The target was 8-oxo-dGTP diphosphatase, with this sequence: MENKAALIILYDREKKFLLQHRTKDAAVLPDYWAFFGGGMKKGETPEDAVRRETYEELNYRLQAPQFFTEQDFNTDAIEGHMYVYIEAFDGSKSALKLQEGQGWGWYKASEIDKLKMIDYDRQLIRSIDRYLVEKTDANYGKRFNPDC

The starting design was a 72-residue minibinder: MRLVKMKINLDEENPSVTLVYEGKIKVIATVFPDGKVELEFKGSEYDAAFIYEFIKPELRDARRELERALRQ

Co-folded model of the target and the binder:
């Protein structure tokens, strides 16, 4: 059985990213901040998996998940593939219902250095943030050109 | 990695379900009624993050099976 998983990163209008906070007695990376998501079931596409996991973990139905990136990994312990989806969240944050873990929070890319996170997750947030900044700047030169 | 064994433990003071996975390493996961999970494996915590993500749906299903068994 090939190990495949999909992550979902929601972001708001201020480019704050939704992260879950693992409990201090969690089996995996206690007290760390991490993404939502999980393994793909047999027969699922990665999008099927992120929709299922987001509903299970947050009681939220994704509206327009966008594929962002994917990566193979192969360590001495495990090999697999990770799919990454993003979605702009314009709903009520209080309507999200965390089903697991001790909590959640919304953080800008500039705020994550203080959080306990693995480096893979930090780099992913920085990549998404860069993408979103470039996308919202509809013209490359306009942010550096005051006559726009 | 592949699930090779699943056992529901109803006759313990602290009921649980245990899942055993085999692959490059052996992983033992235990799920409790409140949703807490315990993992036993030989590897880094970095590896643990990916292992957990891969098996999370099966852990959730196992918890549901445990809850169903407890209601009998």
């Amino acid at each position: 059985m090939e190990n495949k998983a999909a992550l979902i990163i929601l972001y708001d209008r201020e480019k704050k990213f939704l992260l879950q906070h693992r409990t201090k007695d969690a089996a995996v990376l206690p007290d760390y901040w991490a993404f939502f998501g999980g393994g793909m079931k047999k027969g699922e596409t990665p999008e099927d998996a992120v929709r299922r996991e987001t509903y299970e973990e947050l009681n939220y139905r994704l509206q327009a998940p966008q594929f962002f990136t994917e990566q193979d990994f192969n360590t001495d312990a495990i090999e697999g593939h990770m799919y990454v989806y993003i979605e702009a969240f314009d709903g009520s944050k209080s309507a999200l219902k965390l089903q697991e873990g001790q909590g959640w929070g919304w953080y800008k890319a500039s705020e994550i250095d203080k959080l306990k996170m693995i480096d893979y997750d930090r780099q992913l947030i920085r990549s998404i943030d860069r993408y979103l900044v470039e996308k919202t700047d509809a013209n490359y030169g306009k942010r550096f050109n005051p006559d726009c | 990695m592949r699930l090779v064994k699943m056992k529901i433990n109803l006759d313990e003071e602290n009921p649980s379900v245990t899942l055993v996975y085999e692959g490059k390493i052996k992983v033992i996961a235990t799920v409790f009624p409140d949703g807490k999970v315990e993992l036993e494996f030989k590897g880094s915590e970095y590896d643990a993050a990916f292992i957990y993500e891969f098996i999370k749906p099966e852990l959730r299903d196992a918890r549901r099976e445990l809850e169903r068994a407890l209601r009998q």

All structures and binding changes described here were predicted by computation, not observed in experiments.

The first mutant combined K24->R and E45->L. Binder K24, in a loop, hydrogen-bonded to target N74 and the T75 backbone and lay against A77, I78 and E79; helical E45 touched target L29. The mutant scored far below the starting design, which remained the reference. R24 kept those contacts and added a salt bridge to target E79, and L45 still touched L29, so the contacts did not explain the drop.

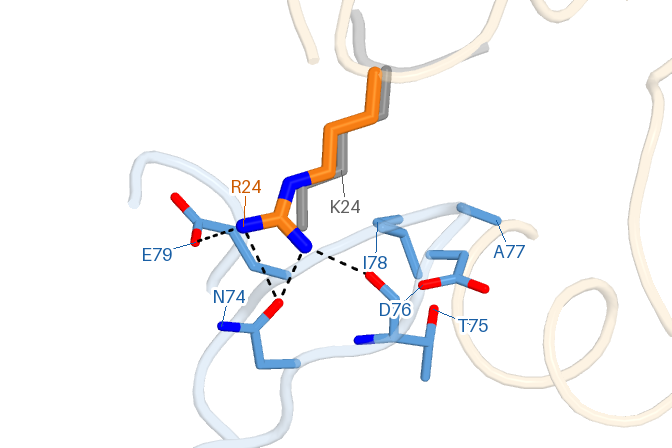
K24->R beside target N74 through E79, with the old side chain gray, the new one orange and target residues blue. Throughout, dashed lines are the polar contacts of just the one model drawn; the text follows the consensus of the predictions, so the two can differ.

Next came L39->I, in a binder strand touching target V28, and Y52->D, in the helix against target R22 and V28. Predicted affinity was essentially unchanged, and neither edit was kept. I39 also reached target A27, while D52 formed a salt bridge with R22, perhaps compensating for the lost ring.

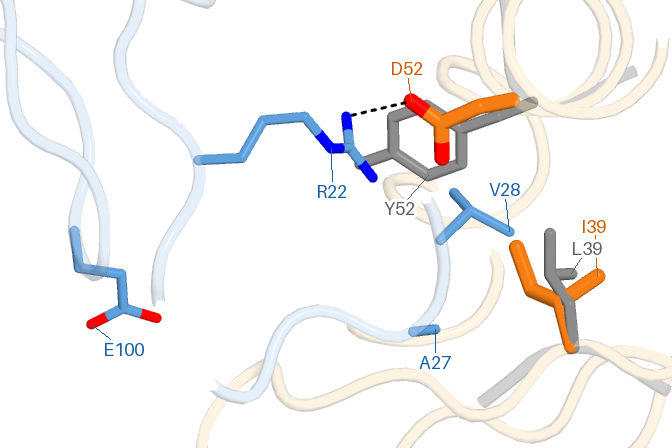
Y52->D and L39->I with target R22, A27, V28 and E100.

M1->Q and I51->M altered two residues resting on target I78; binder M1 also made a backbone hydrogen bond to target N3. This mutant scored level with the reference and was set aside. Q1 merely leaned on N3, but M51 preserved a hydrophobic contact with I78, which may have been enough.

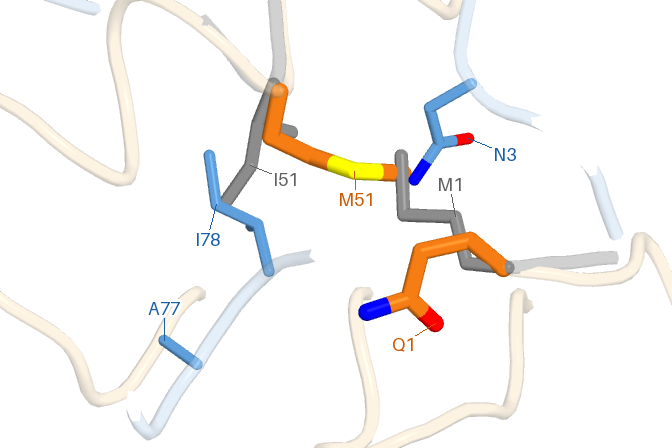
M1->Q and I51->M near target N3, A77 and I78.

E13->K changed a loop residue with no stable target contact, and P57->S a helix residue lying against target G39, K41 and R52. The pair performed like the reference in silico and was not retained. K13 stayed off the interface, and S57 hydrogen-bonded to target R52, apparently an even trade for the proline's packing.

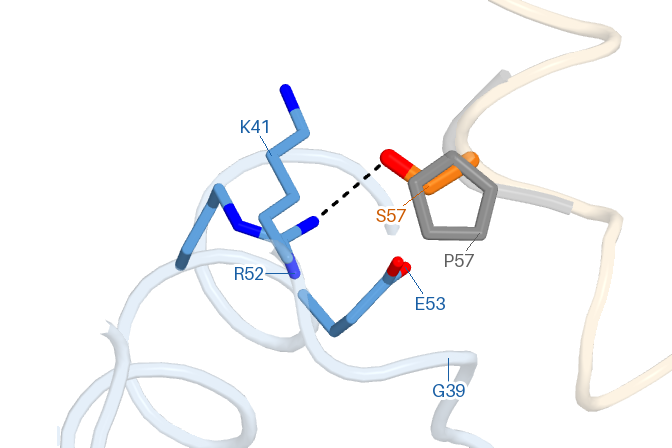
P57->S with target G39, K41, R52 and E53.

Y52->K replaced the ring against target R22 and V28, while D61->I removed an acid paired with target K41. Predicted affinity was much lower, and the reference stood. No reliable binding pose emerged. Lysine beside R22 could be repulsive where aspartate had been tolerated, though the lost D61 salt bridge might also have mattered.

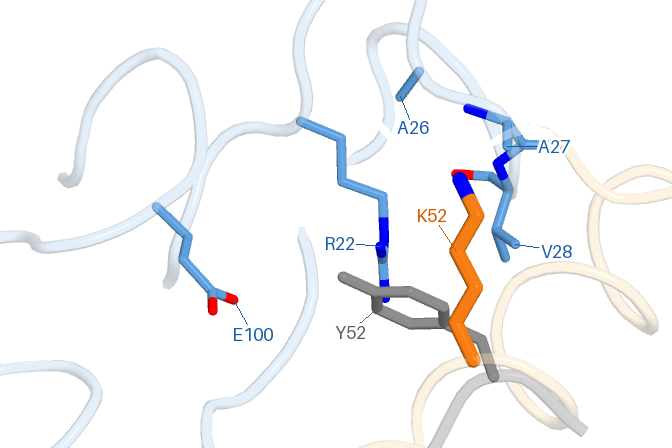
Y52->K laid onto the earlier design's pose, near target R22, A27, V28 and E100.

The following mutant carried L39->S, at the contact with target V28, and R64->N, at a helix position salt-bridged to target E56. It underperformed in silico and was dropped. S39 only grazed target A27 and V28, and N64 had no lasting partner. Since isoleucine had been tolerated at 39, hydrophobic bulk may matter there, but either edit could have been responsible.

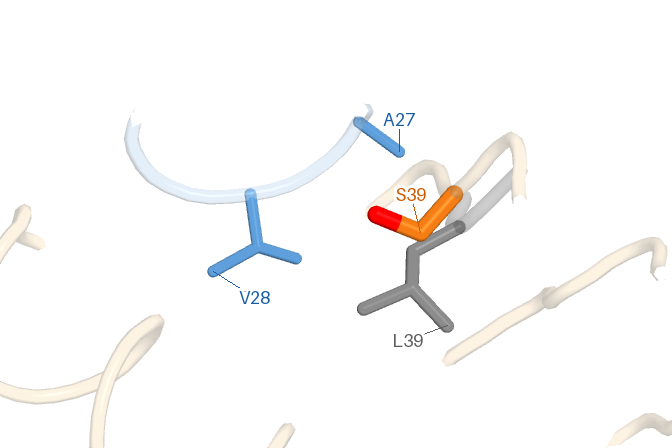
L39->S beside target A27 and V28.

D47->L and R60->M both put hydrophobic side chains on the binder helix. D47 had hydrogen-bonded to target T75 and touched A77; R60 had formed salt bridges with target E53, E56 and E100, despite nearby R52. The mutant scored far below the reference and was discarded. Its pose was uncertain, but neither replacement could supply the original polar interactions, a plausible cause.

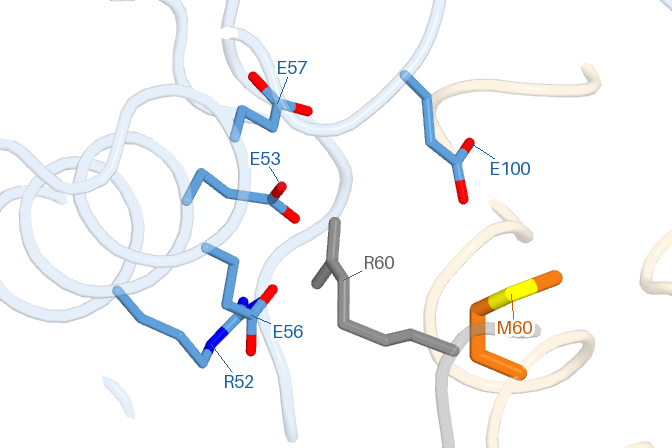
R60->M among target R52, E53, E56, E57 and E100.

Two charge reversals followed: E38->R, on a strand that just brushed target A27, and E67->R, at a helix position without steady contact. Predicted affinity hardly moved, and the reference stayed. The arginines remained just as peripheral, which probably explains the indifference.

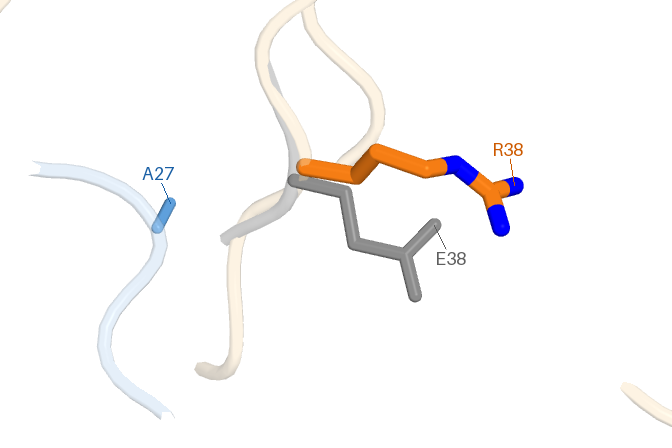
E38->R next to target A27.

K24->T shortened the lysine bonded to target N74 and T75, and F50->Y added a hydroxyl to a helix residue nestled against target F73, M82 and Y120. The mutant scored below the reference and was not kept. T24 touched only A77, and Y50 lost Y120. The missing hydrogen bonds, or a polar group in a hydrophobic patch, could account for this.

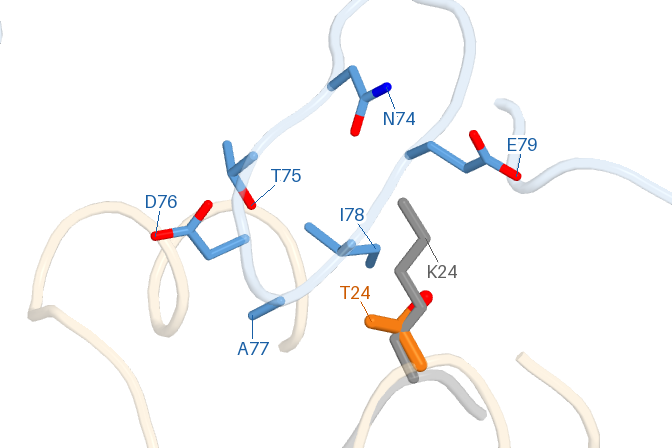
K24->T alongside target N74 through E79.

R2->E changed a strand residue with no consistent target contact, and I25->A trimmed a loop residue lying on target A77. In silico the mutant matched the reference, which was retained. E2 touched target M1, while A25 stayed on A77 and gained a backbone hydrogen bond to it, suggesting that position 25 needed little bulk.

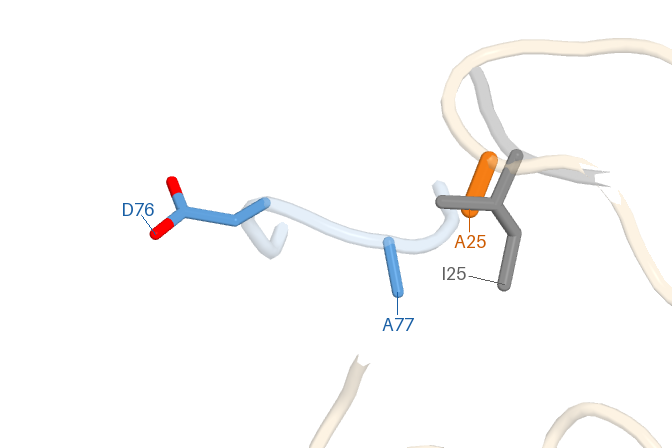
I25->A with target D76 and A77.

K24->F and P57->W placed aromatics where the binder met the target's N74 to E79 stretch and its G39, K41 and R52, respectively. Predicted affinity fell sharply, and both edits were dropped. With no dependable pose, lost hydrogen bonds at 24 or crowding at 57 could only be guessed at.

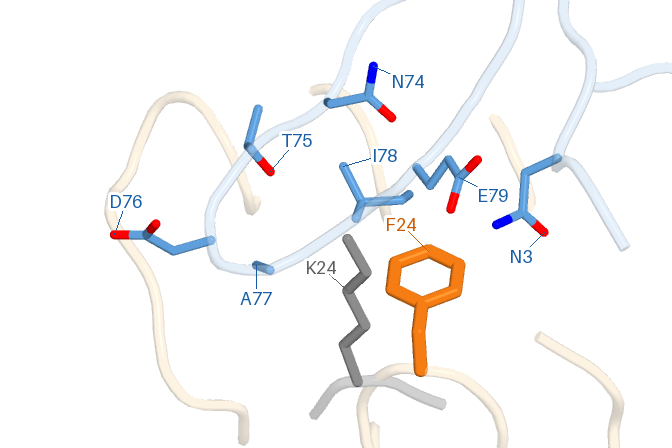
K24->F near target N3 and N74 through E79.

I25->V shortened the residue on target A77, and E53->Y replaced a binder glutamate that had a salt bridge to target R22 and a backbone hydrogen bond to G39. This mutant scored above the reference and took its place. V25 still touched A77. Y53 kept the G39 bond, packed against target L7, G37 and G38, and hydrogen-bonded to the F35 backbone. Filling this pocket with a polar-tipped ring seemed worth more than the salt bridge.

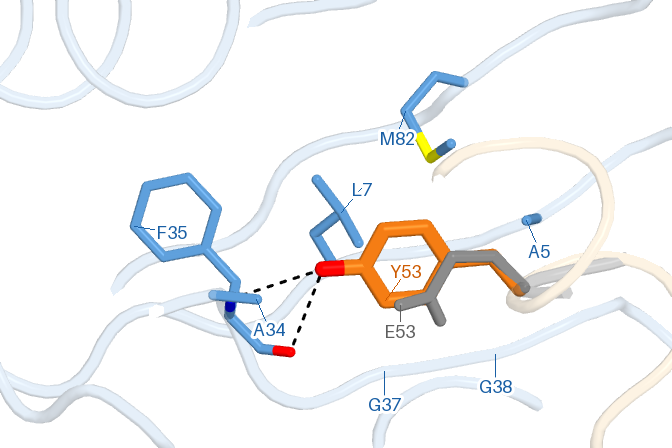
E53->Y among target A5, L7, A34, F35, G37, G38 and M82.

On that background, D47->M and R60->H replaced the residue bonded to target T75 and the arginine then paired with target E53 and E100. The mutant underperformed badly in silico, leaving the reference in place. M47 touched T75 and A77 without a hydrogen bond, H60 scarcely reached target E56, and binder R64 lost its salt bridge. Polar pairing again looked important, although 47 and 60 were never changed separately.

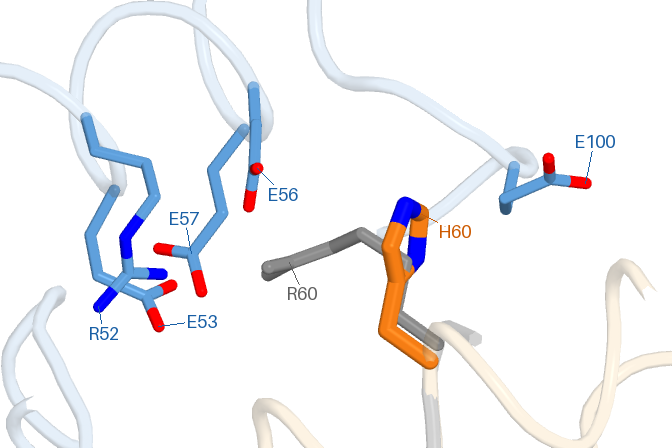
R60->H with target R52, E53, E56, E57 and E100.

V25->A trimmed the contact with target A77, and Y53->E removed the ring from the pocket by target L7 and F35. Predicted affinity was lower, so V25 and Y53 stayed. A25 still touched A77; binder E53 kept L7 and G39 but lost F35, G37 and G38. Alanine at 25 had been tolerated earlier, which pointed to the tyrosine as the source of the previous gain.

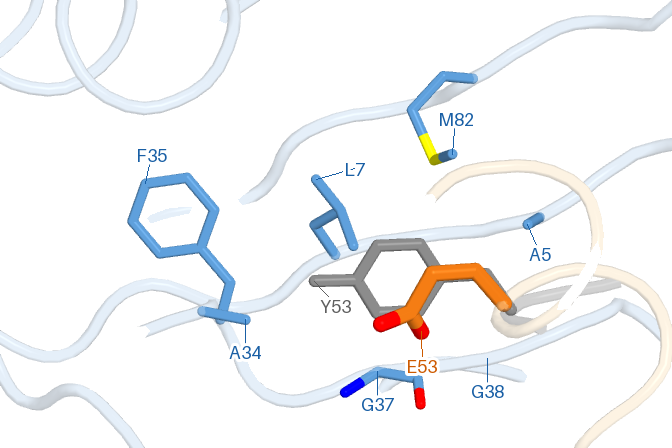
Y53->E with target A5, L7, A34, F35, G37, G38 and M82.

L10->P altered a loop residue lacking stable target contact, and Y46->E a helix residue resting on target I118. The mutant outperformed the reference in silico and succeeded it. P10 remained off the interface and E46 still touched I118. Elsewhere, binder A49 reached I118, Y53 hydrogen-bonded to target D121, and Y52 exchanged its packing for a hydrogen bond to target R22. The helix may have settled differently, or proline may have stiffened the loop; neither edit was isolated.

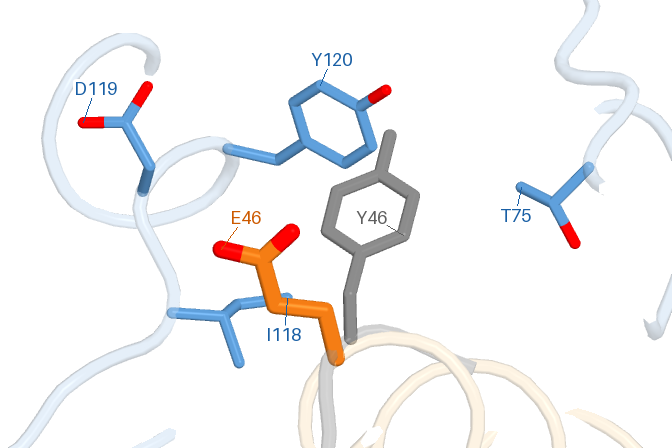
Y46->E near target T75, I118, D119 and Y120.

F50->L and Y52->L replaced the ring against target F73, M82 and Y120 and the tyrosine now bonded to target R22. Predicted affinity was higher, and this became the reference. L50 packed on target F73 and I78, and L52 on V28, while binder F54 left F73 for H81 and M82. The smaller side chains perhaps let the aromatics at 53 and 54 seat better, though the credit could not be divided.

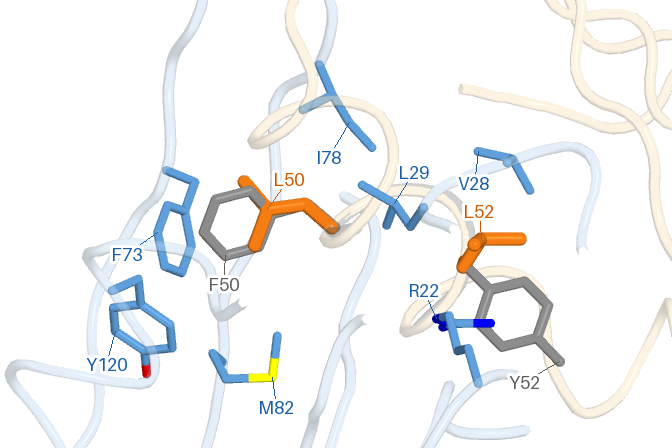
F50->L and Y52->L with target R22, V28, L29, F73, I78, M82 and Y120.

That mutant was the best overall, scoring far above the start with a confidently predicted interface. It carried L10->P, I25->V, Y46->E, F50->L, Y52->L and E53->Y: MRLVKMKINPDEENPSVTLVYEGKVKVIATVFPDGKVELEFKGSEEDAALILYFIKPELRDARRELERALRQ

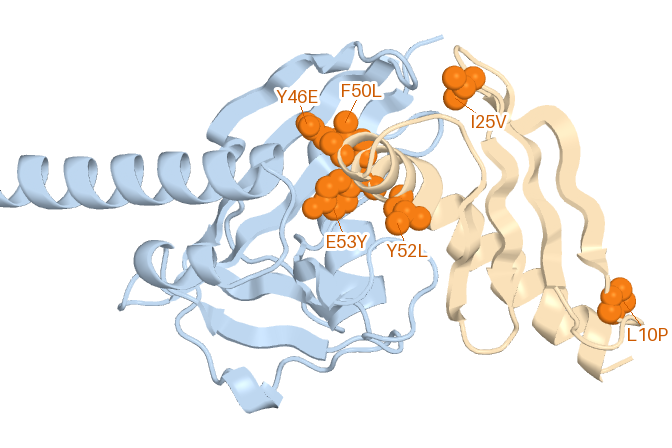
The final complex, with the target pale blue, the binder pale orange and side chains that differ from the start as orange spheres.

The predictions favored a binder helix with a hydrophobic center and polar flanks. The best-supported preference was tyrosine at binder 53, packed against target L7, A34, F35 and M82 and hydrogen-bonded to the F35 backbone and D121. Around it, leucines at 50 and 52 suited target F73, I78 and V28, and glutamate was accommodated at 46. Binder F54, against target A5, I78 and M82, and K56, paired with target E57, were prominent but never varied.

On the flanks, the predictions favored keeping binder K24 and D47 for hydrogen bonds to the target's N74 and T75, R60 and R64 for the acidic patch of target E53, E56 and E100, and a branched hydrophobe at 39 against target V28. They argued against replacing K24, even with arginine, stripping the charges from 47 and 60, or placing lysine at 52 or tryptophan at 57, with the caveat that each of those edits was tested only alongside another.